# Questions About a Two-Helix Binder and an N-acetyltransferase

What stands out on this target surface? A proline does. It sits at the end of a strand, just before a helix rich in leucine, and its stiff ring leaves a greasy surface with no backbone N–H to offer. The target is an N-acetyltransferase from Cytophagales, and the sequence shown may be only one domain of it. The binder is a minibinder of 68 residues.

Target sequence: MGNRYTLRAVAEADGPVVSLVLVTLGNDHPDVWEMDLPYLLWESMGTRAASQLVARIFRERHPLAARLLGSCHVHRIITNALQQHSTERVR

Starting binder: MDKEEIKEQKKELKIQIKILKELIKHLSGSDDEDEDDEEDDDDILDPLVKLLEKATEQLKKLEKLEKE

Here is the predicted structure of the unmutated complex.
């Protein structure tokens, strides 16, 4: 049980989408994954639903990291990133 | 709203519709049932489909306005 994973997430608005970059730090080199989230998804379903979607896809991409980090931790990291950058949207 | 604004709104909406379709396809194709942990709110697919339908209807409305 010596393996540890760290997940960082950074979100940035890019026109009609929010670009989310996830960096998974583990045993070797970091894995960097980027996805775009439509603004309409965010407006309609809210940050929590957007975070659940991203976390679900992250779990498929990195099942070991997601299992070791825990679903609550992954959701929190993604939610924090989305909230920090979504508040800078046009009023 | 002038025609240039309508064209820009259409372009942005088309980008978002494309991503929504890809997300729905991805989620529908994932039959591994990996949502049995704490993720009991796995009805996100239904709201996404409804959102795609609404976005498609908005695109049709913009196309109609563009002709007028």
């Amino acid at each position: 049980m010596g393996n540890r994973y760290t997940l960082r997430a950074v979100a940035e608005a890019d026109g009609p989408v929010v670009s989310l970059v996830l960096v998974t730090l583990g045993n070797d080199h970091p894995d960097v994954w980027e996805m775009d989230l439509p603004y309409l998804l965010w407006e309609s379903m809210g940050t929590r639903a957007a975070s659940q979607l991203v976390a679900r896809i992250f779990r498929e991409r990195h099942p070991l990291a997601a299992r070791l980090l825990g679903s609550c931790h992954v959701h929190r990291i993604i939610t924090n990133a989305l909230q920090q950058h979504s508040t800078e949207r046009v009023r | 709203m002038d025609k240039e604004e309508i064209k820009e709104q259409k372009k942005e909406l088309k980008i978002q519709i494309k991503i929504l379709k890809e997300l729905i396809k991805h989620l529908s194709g994932s039959d591994d049932e990996d949502e049995d942990d704490e993720e009991d709110d796995d009805d996100i697919l239904d709201p996404l489909v409804k959102l795609l339908e609404k976005a498609t209807e908005q695109l049709k409305k913009l196309e109609k306005l563009e002709k007028e």

The proline is the target's P38. The starting binder lays helix 1 across it, from P16 at one end to E60 at the other, while helix 2 covers L41, M45 and L53. Nothing here has been made or tested in a laboratory: structures and outcomes alike are computed. Each trial is compared with the incumbent, the best design so far.

## Helix 2 beside L53

Trial 1. Describe the predicted binding consequence of I44M, a substitution on the binder's helix 2.

Result: Improvement. M44 joins the incumbent. I44 packs against the target's M45, A49 and L53; M44 keeps L53 and adds Q52. Elsewhere, L20 loses P38, L23 loses L53 and P47 loses M45, so the gain is not a matter of more contacts. Methionine's longer, more flexible side chain may simply suit this spot.

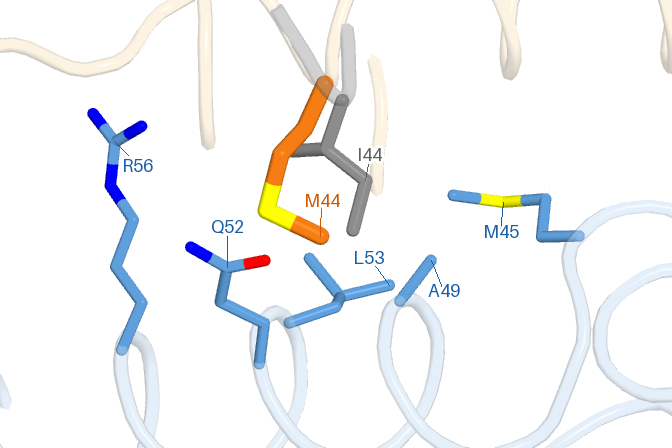
I44M in close-up, with the old side chain gray, the new one orange and the target's M45, A49, Q52, L53 and R56 blue. These views use one predicted model apiece and draw its polar contacts as dashes; the discussion ignores those that don't recur across predictions.

## Helix 1 along the prolines

Trial 2. Claim: the Q16I variant, changed in the middle of helix 1, is predicted to bind better than the incumbent. Agree or disagree?

Result: Disagree; it is predicted to bind worse, and the incumbent stays. Q16 packs on the target's P16, P38 and L40, and its side chain hydrogen-bonds to the backbone of Y39 and L40. I16 keeps only the two prolines. Isoleucine's side chain cannot hydrogen-bond, which probably accounts for much of the loss. New packing by H26 on I57 and by P47 on M45 does not make up for it.

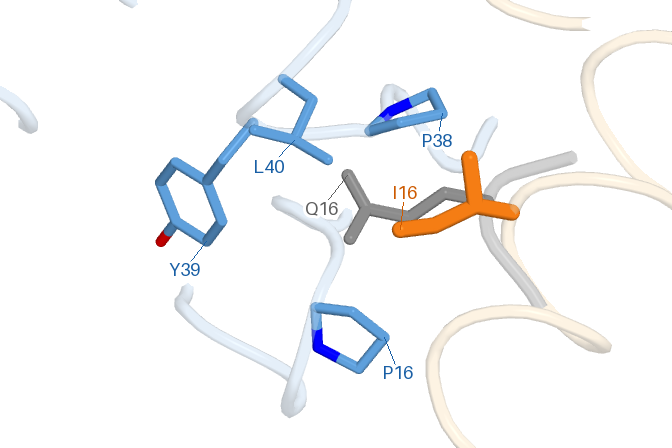
Q16I in close-up, with the target's P16, P38, Y39 and L40.

Trial 3. Does Q16S/H26A/M44W, two substitutions on helix 1 and one on helix 2, hurt the binder's predicted binding?

Result: Yes, and by a large margin; the incumbent stays. Before the change, Q16 holds the prolines and the backbone of Y39 and L40, H26 packs on E60 and hydrogen-bonds to it, and M44 packs on Q52 and L53. Afterward the model cannot place the binder reliably, so no new contacts can be read. Serine and alanine are smaller than what they replace and tryptophan is bulkier, so poor fit is a possible cause, but the trial cannot say which substitution matters most.

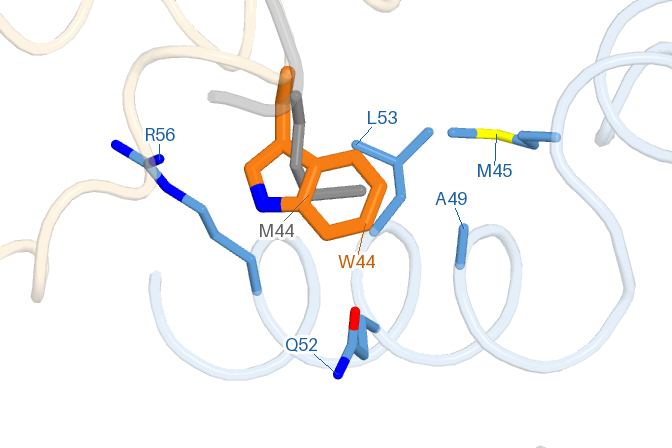
M44W in close-up, with the target's M45, A49, Q52, L53 and R56.

Trial 4. Describe the predicted binding consequence of I19V/L51F/A55E, one substitution on helix 1 and two on helix 2.

Result: Decline, and a steep one; the incumbent stays. Yet the contacts hardly move. V19 still packs on P38 and adds the target's D36, F51 keeps L40, L41 and S44, and residue 55 stays at the fringe of L40 as either alanine or glutamate. The one listed loss is Q16's hydrogen bond to the backbone of Y39. That seems too little to explain so large a drop, and the three substitutions cannot be separated.

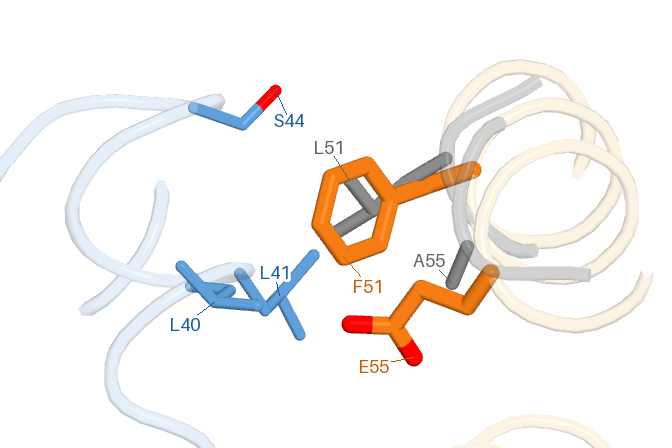
L51F and A55E in close-up, with the target's L40, L41 and S44.

## Both helices around L41

Trial 5. Claim: the L20Y/D42K/L48F variant, with one substitution on helix 1 and two on helix 2, is predicted to bind better than the incumbent. Agree or disagree?

Result: Disagree; it is predicted to bind far worse, and the incumbent stays. L20 packs on the target's L41, L48 on L41 and L53, and D42 lies at the edge of R56. With all three changed, the predicted complex is too uncertain to yield contacts. Two larger aromatic rings near L41, or a lysine near the like-charged R56, could each contribute, but the trial isolates neither.

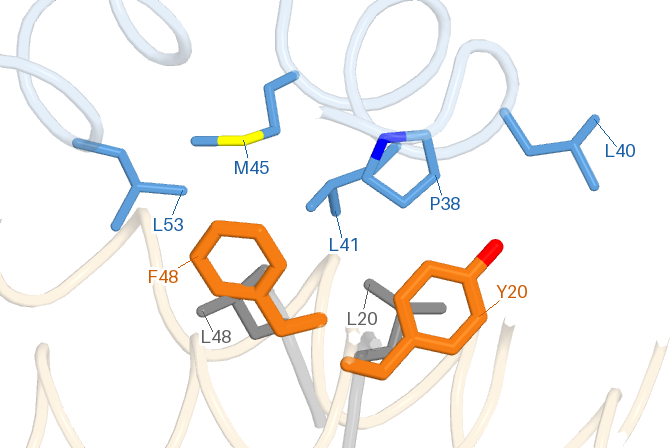
L48F and L20Y in close-up, with the target's P38, L40, L41, M45 and L53.

Trial 6. Does L51A, a single substitution on helix 2, hurt the binder's predicted binding?

Result: No, predicted binding is essentially unchanged, and the incumbent stays. L51 packs on L40, L41 and S44, while the smaller A51 reaches only L41. L20 picks up P38 and P47 picks up M45, but Q16 loses its hydrogen bond to the backbone of Y39 and L48 loses L53. These gains and losses may roughly cancel.

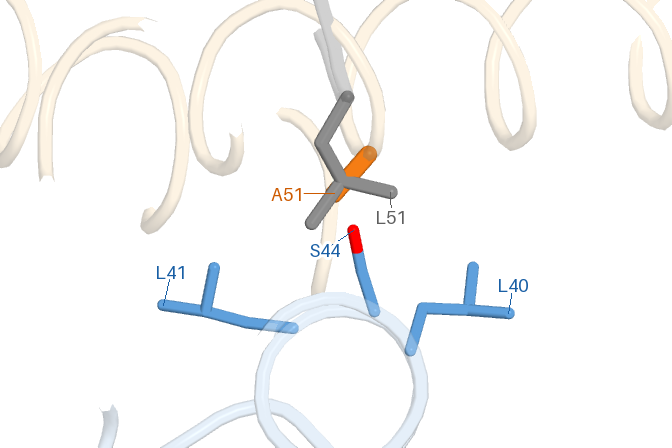
L51A in close-up, with the target's L40, L41 and S44.

Trial 7. Describe the predicted binding consequence of I15R, on helix 1.

Result: None; the two designs come out about equal, and the incumbent stays. I15 packs on the target's P16. R15 still does, and also packs on V17, forms salt bridges with the target's D14 and D36, and hydrogen-bonds to the backbone of D14. Positive charge suits those aspartates, but pulling charged groups out of water has a cost, which may offset the gain.

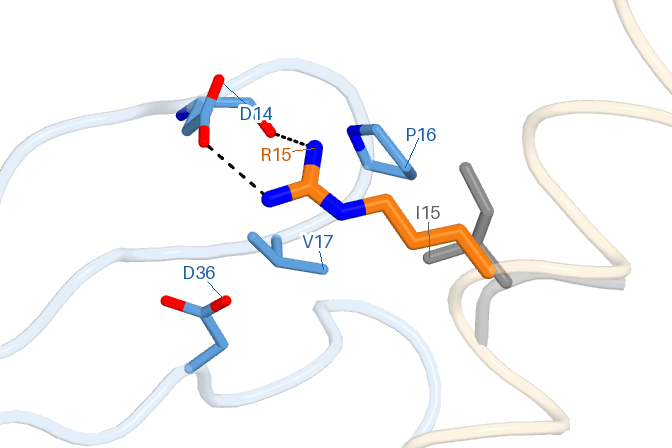
I15R in close-up, with the target's D14, P16, V17 and D36.

Trial 8. Claim: the L48M variant, changed on helix 2, is predicted to bind better than the incumbent. Agree or disagree?

Result: Agree; it is predicted to bind better, and M48 joins M44 in the incumbent. L48 packs on L41 and L53, whereas M48 is seen only on L41. The contacts therefore do not explain the gain. Methionine does keep the position hydrophobic while adding flexibility.

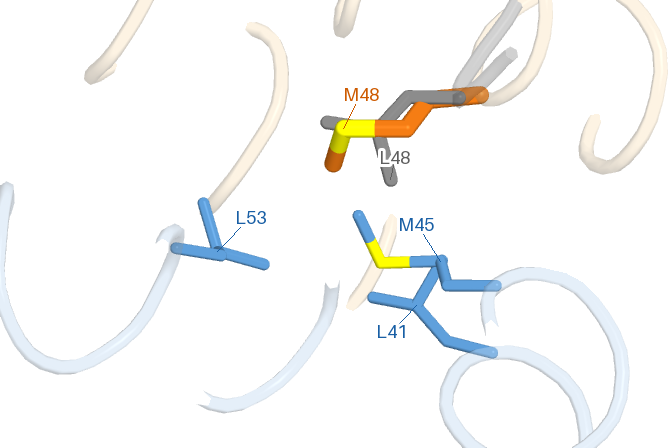
L48M in close-up, with the target's L41, M45 and L53.

Trial 9. Does E12F/M44Q/L51I, one substitution on helix 1 and two on helix 2, hurt the binder's predicted binding?

Result: Yes, it is predicted to bind worse, and the incumbent stays. F12 packs on P16 just as E12 does. M44 gives up Q52 and L53; in its place Q44 packs on M45 and hydrogen-bonds through its side chain to the backbone of A49. I51 keeps S44 but not L40 or L41. Less hydrophobic contact with the target's leucines may be the cause, though the trial does not show which substitution is responsible.

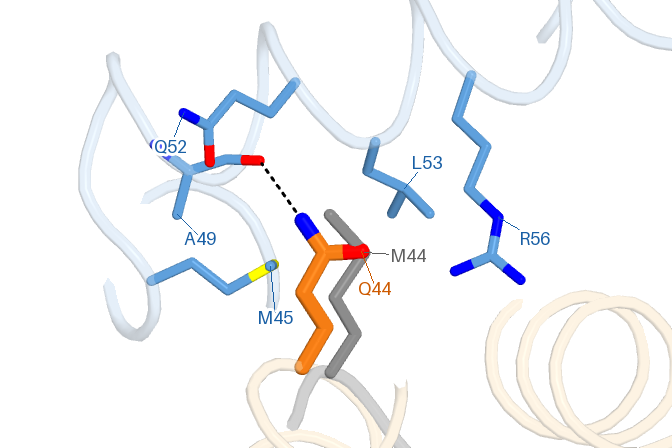
M44Q in close-up, with the target's M45, A49, Q52, L53 and R56.

Trial 10. Describe the predicted binding consequence of L51A, now tried beside M48.

Result: None; it matches the incumbent, which stays. As before, trimming L51 gives up L40 and S44 and leaves A51 on L41. This time P47 packs on M45 and its backbone hydrogen-bonds to S44, which may compensate for the smaller side chain.

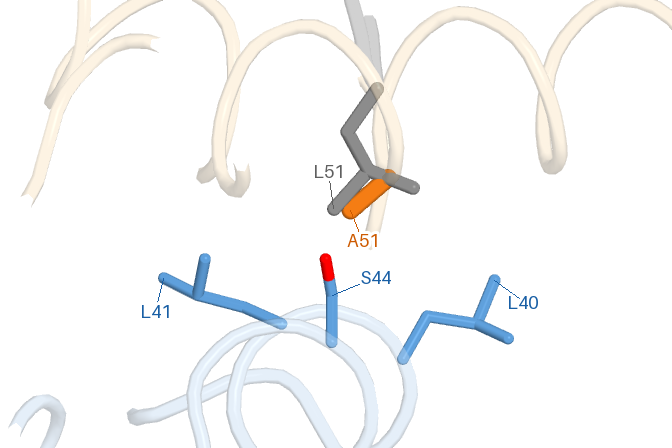
L51A in close-up, with the target's L40, L41 and S44.

## Helix 1 from E60 back to M35

Trial 11. Claim: the H26T/S30I/D31I variant, changed toward the end of helix 1, is predicted to bind better than the incumbent. Agree or disagree?

Result: Agree; it is predicted to bind better, and all three substitutions join the incumbent. H26 packs on I57 and hydrogen-bonds to E60; T26 keeps only I57. S30 sits at the margin of R56 and E60, while I30 packs on E60. Residue 31 has no steady target contact before or after. M48 also gains L53. The larger hydrophobic side chain at 30 may help, but the three arrive together and share the credit.

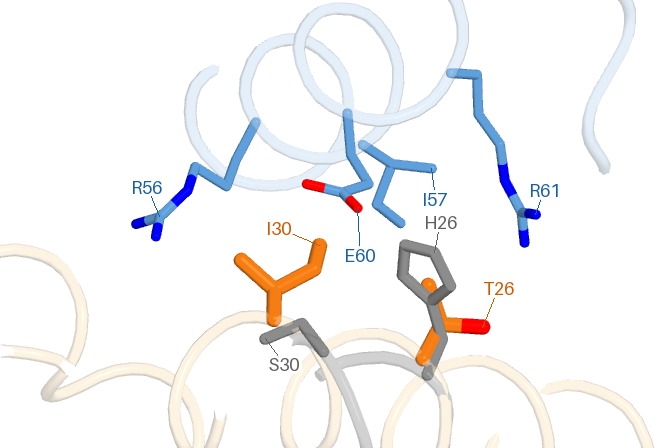
H26T and S30I in close-up, with the target's R56, I57, E60 and R61.

Trial 12. Does D36E, in the binder's loop between the helices, hurt predicted binding?

Result: No, predicted binding is essentially unchanged, and the incumbent stays. This is the binder's own D36, not the target's. Neither the aspartate nor the glutamate touches the target steadily, and the negative charge is kept, so a flat result is unsurprising.

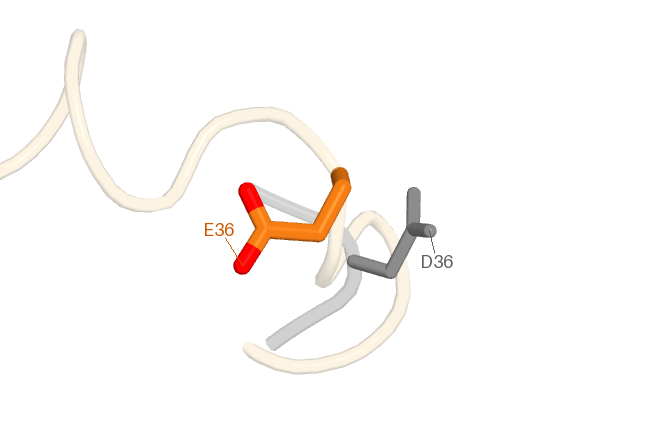
D36E in close-up, where no target residue is close enough to be drawn.

Trial 13. Describe the predicted binding consequence of L27D, on helix 1.

Result: Decline, and a large one; the incumbent stays. L27 packs on the target's L53. With D27 the model finds no arrangement it can trust, so there are no new contacts to compare. A negative charge is a poor partner for a leucine, which likely explains the fall.

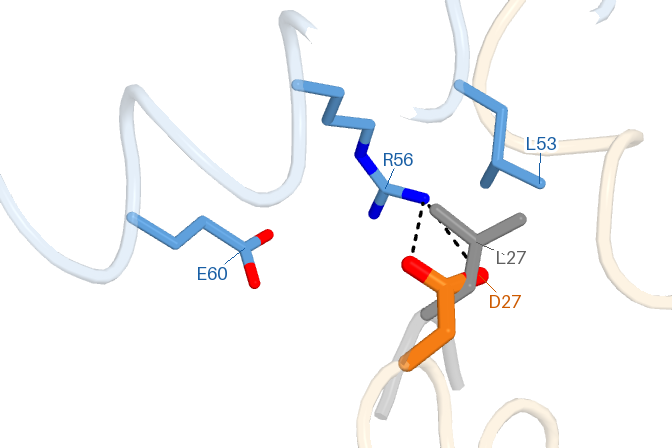
L27D in close-up, with the target's L53, R56 and E60.

Trial 14. Claim: the L23H variant, changed on helix 1, is predicted to bind better than the incumbent. Agree or disagree?

Result: Disagree; the two are predicted to be about equal, and the incumbent stays. L23 packs on the target's M35. H23 does too, and its side chain adds a hydrogen bond to the backbone of the target's D36. That bond may be offset by the loss of a more hydrophobic side chain.

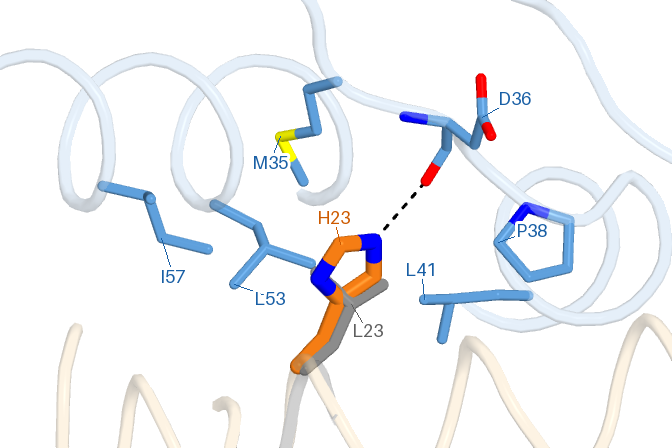
L23H in close-up, with the target's M35, D36, P38, L41, L53 and I57.

## Helix 2 over L40 and S44

Trial 15. Does L51K, on helix 2, hurt the binder's predicted binding?

Result: Yes, severely, and the incumbent stays. L51 packs on L40, L41 and S44. For K51 the model gives no dependable placement, so its contacts are unknown. A positive charge set against two leucines is the likely problem.

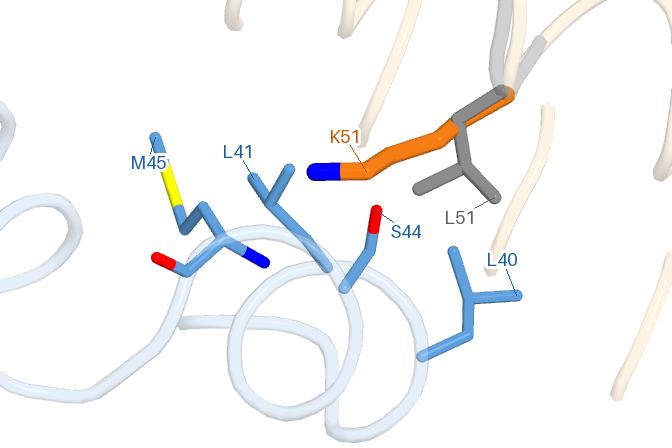
L51K in close-up, the variant laid onto the earlier design's pose, with the target's L40, L41, S44 and M45.

Trial 16. Describe the predicted binding consequence of L52Y, the next position along helix 2.

Result: None; it is about level with the incumbent, which stays. Neither L52 nor Y52 makes steady contact with the target, so even this change in size and polarity has little to act on.

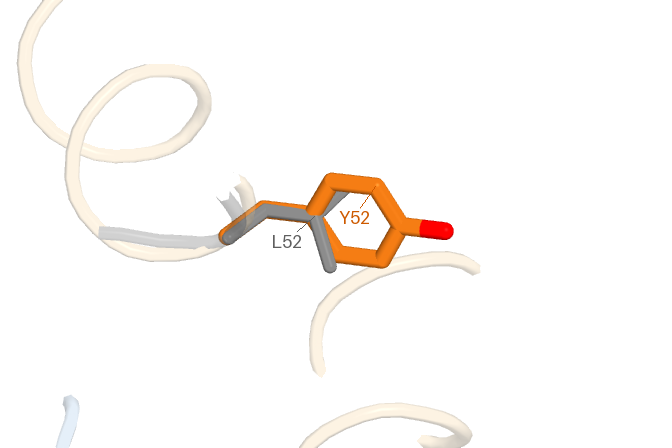
L52Y in close-up, where no target residue is close enough to be drawn.

Trial 17. Claim: the L51I variant, on helix 2, is predicted to bind better than the incumbent. Agree or disagree?

Result: Disagree; it is predicted to be about equal, and the incumbent stays. L51 packs on L40, L41 and S44, and I51 keeps only S44. M48 gains M45, which may help balance the loss.

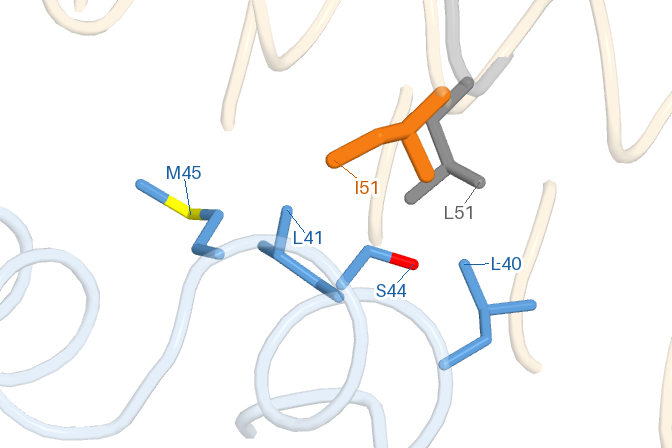
L51I in close-up, with the target's L40, L41, S44 and M45.

## The whole interface

Which design ends up best? The incumbent from trial 11, carrying H26T, S30I, D31I, I44M and L48M. It is predicted to bind far better than the starting binder.

Final binder: MDKEEIKEQKKELKIQIKILKELIKTLSGIIDEDEDDEEDDDDMLDPMVKLLEKATEQLKKLEKLEKE

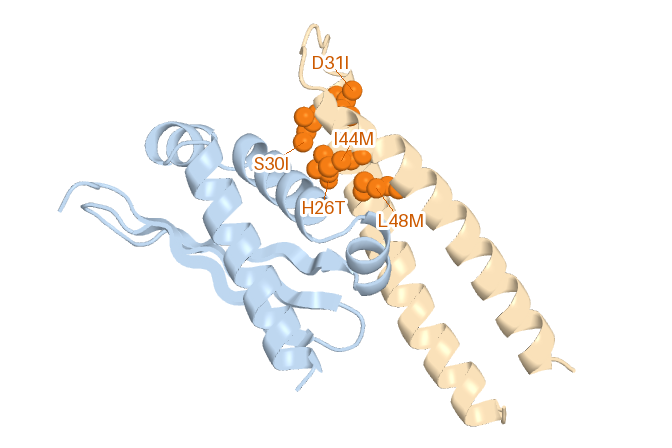
The whole final complex, target pale blue and binder pale orange, with the side chains that differ from the start as orange spheres.

## What this target wants from a binder

Which positions carry the interface? On helix 1, the predictions favor glutamine at 16, where it packs on the prolines and hydrogen-bonds to the backbone of Y39 and L40; isoleucine alone does worse there. Position 27 calls for a hydrophobic side chain against L53, and aspartate is heavily penalized.

What suits helix 2? Methionine is favored over isoleucine at 44 and over leucine at 48. At 51, leucine, isoleucine and alanine come out about equal, so the position tolerates a range of hydrophobic sizes, but not lysine.

Where is there freedom? Arginine at 15 and histidine at 23 cost nothing in the predictions, and both find polar partners near the target's D36. Binder positions 36 and 52 face no target residue, and the single substitutions tried there change little.

What should be avoided? Above all, a charge facing the leucines L40, L41 and L53. Bulky aromatics at 20, 44, 48 and 51 appear only in groups that fare far worse, so they are suspects, not proven faults. The same doubt covers glutamine at 44 and serine at 16. Threonine at 26 with isoleucine at 30 and 31 is favored as a set, and its members' separate worth remains unknown.